# Antibody replacements at the surface of LAMTOR4

An arginine projects from a helix of the target, Ragulator complex protein LAMTOR4, and meets both chains of an antibody Fv.

Target sequence: MTAAALTAGLERIPDQLGYLVISEDGVLASAGELENDEHTAGVIMQMVRTACRFRLSGSSDAPFKRMSVILEDFVYAVTVSGHKVFVVKRHNNQHDPISV

Starting design: VH: EVQLVESGGGLVQPGGSLRLSCAASGFSFNLHLMNWVRQAPGKGLEWVGEIEINVGTQTTHYAESVKGRFTISRDDSKNSLYLQMNSLKTEDTAVYYCARSTFLEPPEKKKKKKNDPWGQGTTVTVSS VL: DIVMTQTPLSLSVTPGQPASISCKSSQSFSGSNQLFFLNWVLQKPGQSPQRLIYEASNRSSGVPDRFSGSGSGTDFTLKISRVEAEDVGVYYCMQSLNPWTFGQGTKLEIK

In silico complex, binder last:
């Protein structure tokens, strides 16, 4: 599978700041602010593994598919699909009321 | 291909110390949790401990039988896993294996070379 | 800790006959995500452990298709459709949540 085939949908996301595609064998693709960011890849992979190790919704669990890591200025949208982890970095679109 | 090669085993007296190493290749070592497992003569497999992915700290977990005596560390720049064993007891006599924790391993790669998560083992004998 | 209980602990099988090994866990592996952590391991005489099955049902590279894994919840099974002489050894179910735990092992022998 080519890098272009893995990333086609990711590159079409408007307003994304960067992305990662992570496998067990390493970072398969990266772009933007996440280009070659192996540290963020390691952190995200550990979060996904931990999420898969523990139940979040009691005894009748739905499969884990997505999580969001929400920081003050940024959001990392994380999806597990096809034995890969897809990460998109975006701005946190919090709106402040108009200040007087 | 995935390879894990343990070394550093030997004969040691009770109360002694020994340091085991595991050299890793053929996979992204820094993206894997790593484990030590041991097997006493004639017995089953027993988990010794794990070390998590290095995200600024080296978080470790140990079996109760070795807690306080054994220390796991890793060096991602050398693709190496270590087990420092102190205050050794005769009950610690075993073959010691390193093993990677696999996660999201794709089933569709039929032609993938050997990717077994187990090393070949190194023997530790603790006796007077 | 999750306790893994294997039955039987010993099997004697005529070559060409099927074999089945059961593994029960003390906690449910609910949802497909937790099956990522269920494995079967074979240790042939005088050898290191080798993984046979990961994610409860996926064969490792080089493992013949006569081996199959199945199950969910607390009940898991390893089947060998036709046992061959090279299948002799000790079979362990294991889970790789924290901490790792292993079944007691099932010794398979040829009659």
């Amino acid at each position: 599978m080519t890098a272009a085939a893995l990333t086609a949908g990711l590159e079409r996301i408007p307003d994304q700041l960067g992305y990662l595609v992570i496998s067990e064998d390493g970072v398969l693709a990266s772009a933007g602010e996440l280009e070659n960011d192996e540290h963020t890849a390691g952190v995200i992979m550990q979060m996904v593994r931990t999420a898969c190790r523990f139940r979040l919704s009691g005894s009748s669990d739905a499969p884990f598919k997505r999580m969001s890591v929400i920081l003050e200025d940024f959001v990392y949208a994380v999806t597990v699909s096809g034995h890969k982890v897809f990460v998109v970095k975006r701005h946190n679109n919090q709106h402040d009321p108009i200040s007087v | 291909e995935v390879q894990l090669v343990e070394s550093g085993g030997g004969l040691v007296q009770p109360g002694g110390s020994l340091r085991l190493s595991c050299a890793a290749s053929g996979f992204s070592f820094n993206l894997h949790l790593m484990n030590w497992v041991r097997q006493a003569p004639g017995k089953g497999l027993e988990w010794v401990g794990e070390i998590e992915i290095n995200v600024g700290t080296q978080t470790t977990h140990y079996a109760e039988s070795v807690k306080g005596r054994f220390t796991i560390s890793r060096d991602d720049s050398k693709n190496s896993l270590y087990l420092q064993m102190n205050s050794l007891k005769t009950e610690d006599t075993a073959v010691y294996y390193c093993a990677r924790s696999t996660f999201l391993e794709p089933p569709e790669k039929k032609k993938k070379k050997k990717n077994d998560p187990w090393g070949q083992g190194t023997t530790v004998t603790v006796s007077s | 800790d999750i306790v893994m209980t294997q039955t039987p602990l010993s099997l004697s099988v005529t070559p060409g006959q099927p074999a089945s090994i059961s593994c029960k866990s003390s906690q449910s592996f609910s949802g497909s995500n937790q099956l990522f952590f269920l494995n079967w391991v074979l240790q042939k005489p005088g050898q290191s452990p080798q993984r046979l099955i990961y994610e409860a049902s996926n064969r490792s590279s080089g493992v013949p298709d006569r081996f199959s894994g199945s199950g969910s919840g607390t009940d898991f099974t390893l089947k060998i459709s036709r046992v061959e002489a090279e299948d002799v050894g000790v079979y362990y179910c294991m889970q790789s949540l924290n901490p790792w735990t292993f079944g007691q092992g099932t010794k398979l022998e040829i009659k």

That arginine is R53. Binder residues carry VH or VL, target residues have no prefix, and numbering is sequential along each chain. Every structure and binding outcome here is predicted from a modeled interface, not measured. Each mutant builds on the running best, initially the starting design.

## VL Q34G

In CDR-L1, VL Q34 hydrogen-bonds to the backbone of R53. How does binding shift, if at all, with VL Q34G?

Prediction: It hardly shifts, and the replacement is not kept. Glycine only grazes D61, P63 and F64, and hydrogen bonds to F64 and H83 disappear elsewhere. The contacts do not explain why this costs so little.

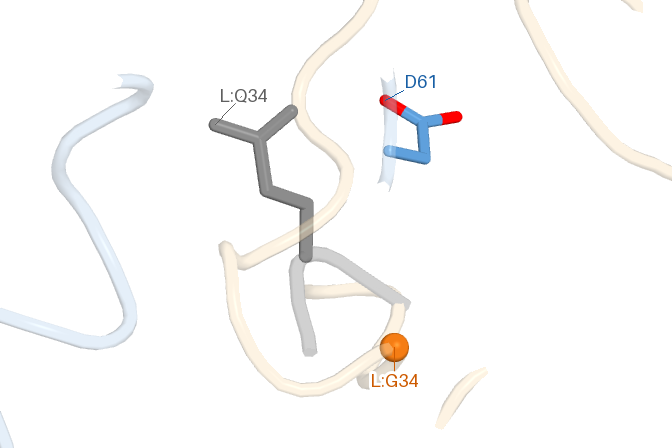
VL Q34G near D61, with the old binder laid onto the new pose (old side chain gray, new orange, target blue). Only one of the repeated predictions is pictured each time, with dashes for its possible hydrogen bonds; the description keeps to bonds found in a majority of the models.

## VH T102Q

VH T102, in CDR-H3, just brushes E24. Is VH T102Q tolerated without loss of affinity?

Prediction: No, affinity is lost. The mutant has no reliable pose, so the cause is uncertain, but the longer glutamine may not fit this loop.

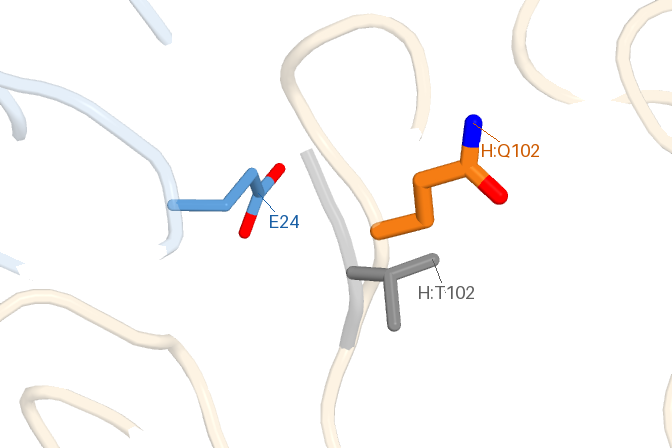
VH T102Q beside E24.

## VL S28L

VL S28, in CDR-L1, hydrogen-bonds through its backbone to R55. True or false: VL S28L costs some binding?

Prediction: Probably true. Leucine scarcely reaches R55, VL N33 loses its hold on F64, and the salt bridge from VH E50 to R53 opens. The added bulk may displace the loop.

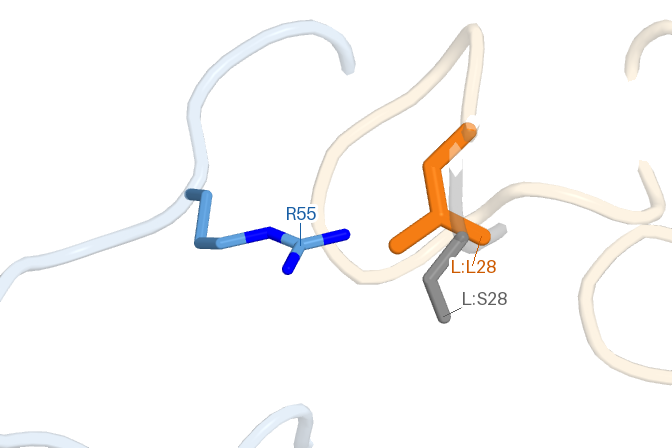
VL S28L beside R55.

## VH E50D, VH I53T and VH L104Q

In CDR-H2, VH E50 pairs with R53 and VH I53 rests on G42 and Q46. In CDR-H3, VH L104 lies against V80 and H83. Does this mutant bind less or more avidly than the running best?

Prediction: Far less avidly, with no dependable pose. A shorter acid and more polar packing residues could each do harm, but their effects cannot be separated.

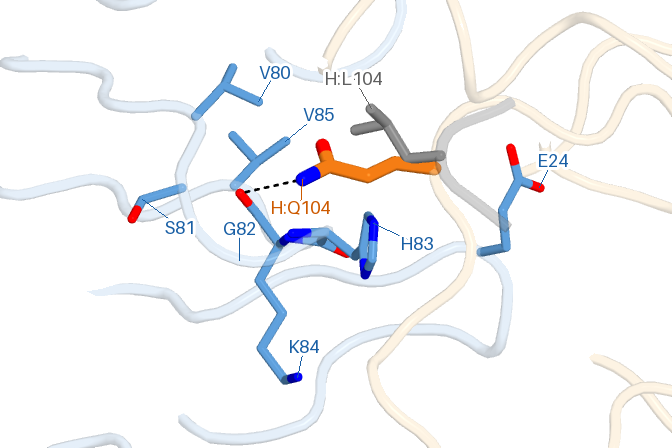
VH L104Q near E24 and the stretch from V80 to V85.

## VH L33F

VH L33, in CDR-H1, leans on R49 in the helix. Which way, if any, does VH L33F move binding?

Prediction: Upward, making this the running best. Phenylalanine touches Q46, R49 and R53, while VH E52 gains a salt bridge to R53. The flat ring likely covers these long side chains better than leucine does.

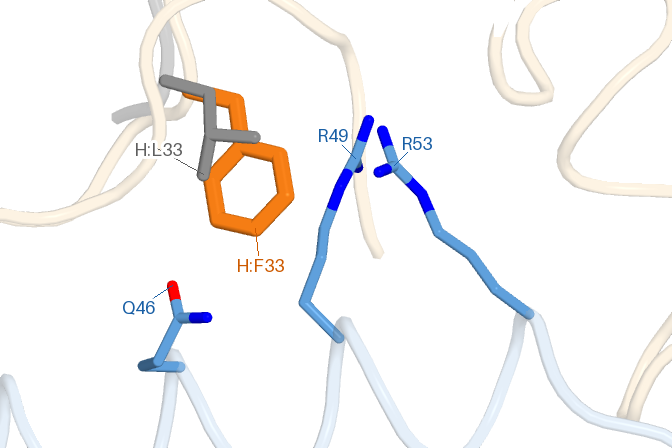
VH L33F with Q46, R49 and R53.

## VH S101D

VH S101, in CDR-H3, makes only glancing contact with R49. Can the binder take VH S101D without losing affinity?

Prediction: Yes, and affinity even improves, so the replacement is carried forward. Aspartate forms a salt bridge with R49. That pairing plausibly outweighs losses elsewhere, including the bridge from VH R100 to E24.

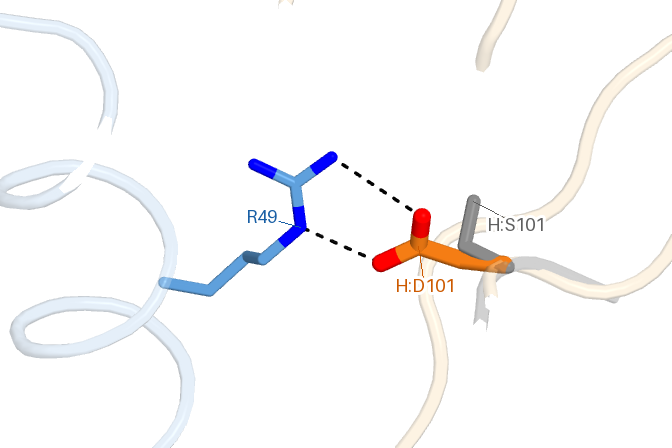
VH S101D beside R49.

## VH P106A, VL G31P and VL L97F

VH P106 in CDR-H3 rests on H83, and VL G31 in CDR-L1 skims P63. VL L97 in CDR-L3 lies against R53 and hydrogen-bonds to it through the backbone. True or false: these replacements together cost binding?

Prediction: True, binding is lost. Alanine still meets H83, and proline spans D61, A62 and P63. Phenylalanine touches R53 without the hydrogen bond, and VH E52 loses its bridge to R53. A looser hold on that arginine may be responsible, though no single replacement can be blamed.

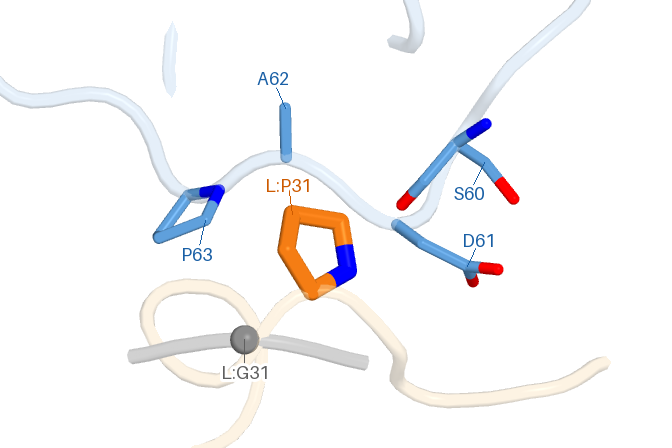
VL G31P near S60, D61, A62 and P63, with the old binder laid onto the new pose.

## VH L31Q, VH E52S and VH E105D

VH L31 in CDR-H1 touches G26, and VH E52 in CDR-H2 bonds to Q46 and R53. VH E105 in CDR-H3 sits against the like-charged E24. Is this mutant a less or more avid binder than the running best?

Prediction: Far less avid, and no trustworthy pose emerges. Serine cannot form a salt bridge with R53, which may matter, but the other replacements could contribute.

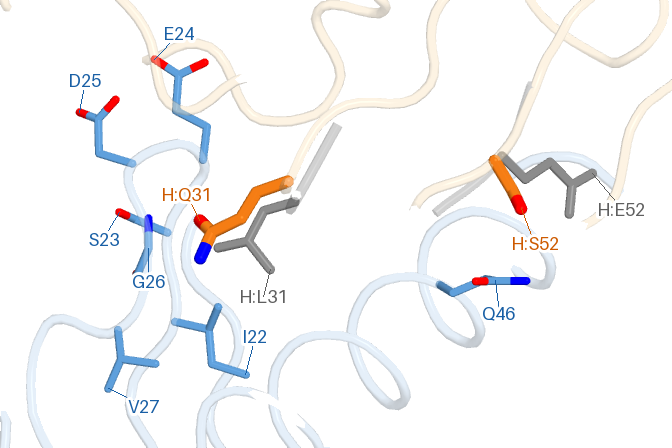
VH L31Q and VH E52S with Q46 and the stretch from I22 to V27.

## VH F33L, VH E52N and VH E105D

VH F33 covers Q46 and R49, VH E52 engages Q46 and R53, and VH E105 abuts E24. How does binding respond to replacing them together?

Prediction: It drops sharply. Leucine keeps only R49, asparagine touches Q46 without the hydrogen bond or the R53 bridge, and aspartate remains near E24's negative charge. Undoing VH L33F probably explains part of the drop, and the other replacements are not tested alone.

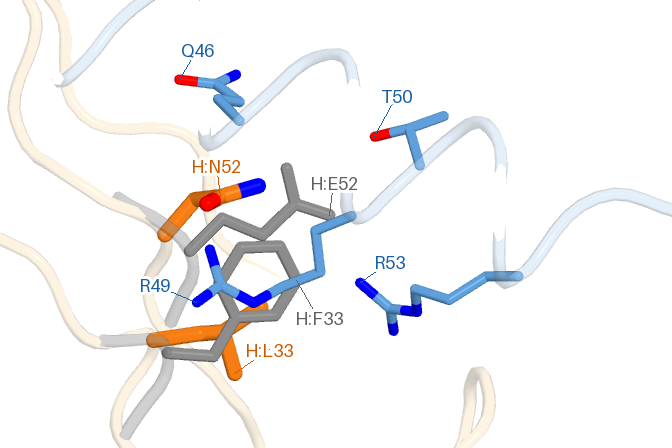
VH F33L and VH E52N with Q46, R49, T50 and R53.

## VH F103N

VH F103, in CDR-H3, nestles among M45, V48, R49 and C52 on the helix. Is VH F103N tolerated with affinity intact?

Prediction: No, much affinity is lost. The mutant cannot be placed with confidence. A small polar amide is presumably a poor substitute for a ring on this largely hydrophobic patch.

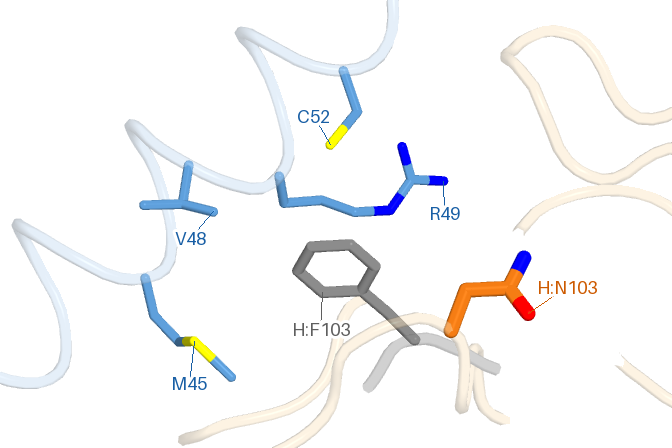
VH F103N laid onto the earlier design's pose, with M45, V48, R49 and C52.

## VH R100K, VL Q34G and VL N98S

VH R100 in CDR-H3 now only grazes E24, VL Q34 hydrogen-bonds to R55, and VL N98 in CDR-L3 rests on R53. True or false: this combination gives up some binding?

Prediction: False; it gains binding and becomes the running best. Lysine forms a salt bridge with E24, and serine adds a hydrogen bond to R53. Glycine loses R55 and brushes P63, while VL S28 gains a hydrogen bond to D61. The new polar contacts may explain the gain, but the credit belongs to the combination.

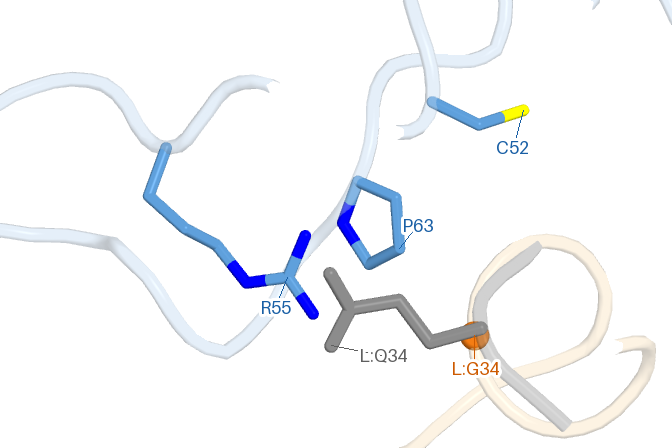
VL Q34G with C52, R55 and P63.

## VH V55L

VH V55, in CDR-H2, sits against V43 and Q46. Does VH V55L bind less or more avidly than the running best?

Prediction: Far less avidly. Leucine reaches G42 as well, but VH E52 loses its R53 bridge and VH I53 its backbone hydrogen bond to Q46. The larger side chain may push the loop out of position.

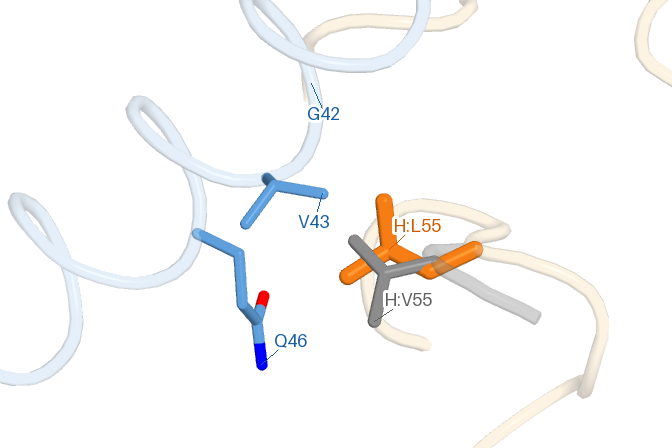
VH V55L with G42, V43 and Q46.

## VH E50R

VH E50 forms a salt bridge with R53. How does binding shift, if at all, with VH E50R?

Prediction: It shifts downward. The new arginine puts positive charge beside R53, and the bridge from VH E52 also breaks. Repulsion likely outweighs the contacts gained in CDR-H1.

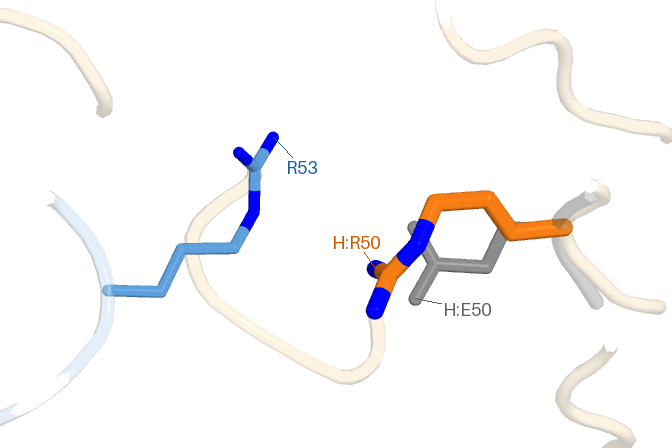
VH E50R beside R53.

## VH F33Y

VH F33 lies across Q46 and R49. Does affinity hold up under VH F33Y?

Prediction: No, it falls. Tyrosine keeps that packing and adds hydrogen bonds to Q46 and T50, but those from VL S28 to D61 and VL L97 to R53 vanish. Making room for the hydroxyl may disturb the fit of VL.

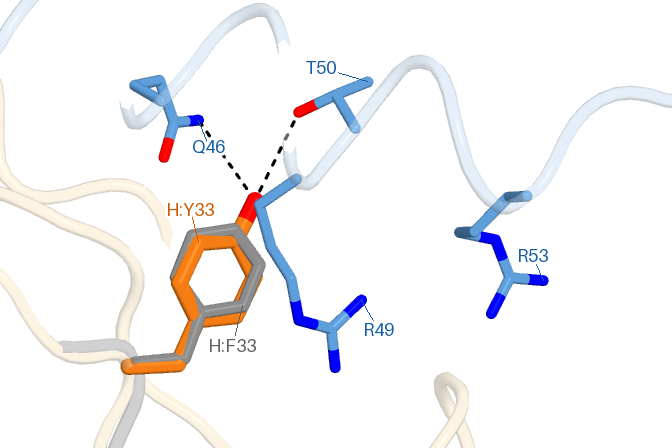
VH F33Y with Q46, R49, T50 and R53.

## VL S28G

VL S28 hydrogen-bonds to D61 and, through its backbone, to R55. True or false: VL S28G costs binding?

Prediction: False; binding stays about level, and the running best is unchanged. Glycine makes only faint contact with R55 and D61. Those bonds seem dispensable, suggesting that leucine's probable penalty here comes from bulk.

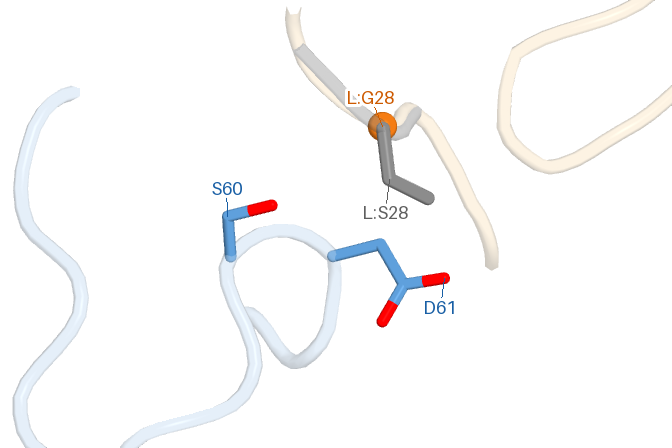
VL S28G near S60 and D61.

## What does LAMTOR4 want from a binder?

The best design carries VH L33F, VH R100K, VH S101D, VL Q34G and VL N98S. Its interface is modeled with confidence, and it is predicted to bind far better than the start.

Final design: VH: EVQLVESGGGLVQPGGSLRLSCAASGFSFNLHFMNWVRQAPGKGLEWVGEIEINVGTQTTHYAESVKGRFTISRDDSKNSLYLQMNSLKTEDTAVYYCAKDTFLEPPEKKKKKKNDPWGQGTTVTVSS VL: DIVMTQTPLSLSVTPGQPASISCKSSQSFSGSNGLFFLNWVLQKPGQSPQRLIYEASNRSSGVPDRFSGSGSGTDFTLKISRVEAEDVGVYYCMQSLSPWTFGQGTKLEIK

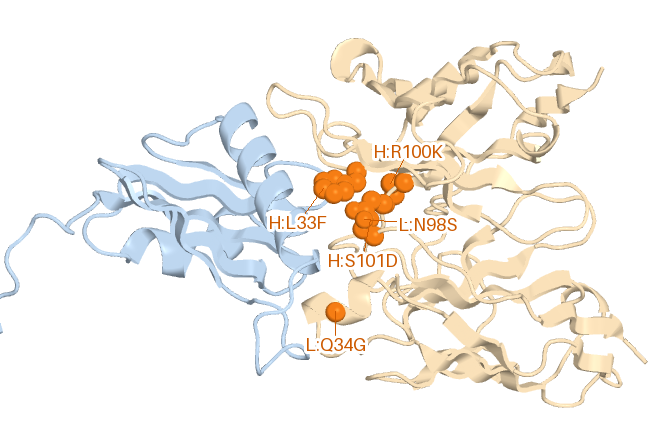
The final complex, with the target pale blue, the binder pale orange and side chains that differ from the start as orange spheres.

The predictions favor aromatic packing along the helix, with VH F103 on the patch of M45, V48 and C52, and VH F33 across Q46 and R49. They also favor acids facing the arginines: VH D101 for R49, and VH E50 for R53, probably helped by VH E52. VH K100 beside E24 and VL S98 beside R53 are supported only as a set with VL G34.

They disfavor positive charge at VH 50, a small polar residue at VH 103, and extra size as in VH V55L, VH T102Q and probably VL S28L. CDR-L1 tolerates glycine at VL 28 and VL 34. As VH F33Y suggests, a new hydrogen bond has to be weighed against what it disturbs elsewhere.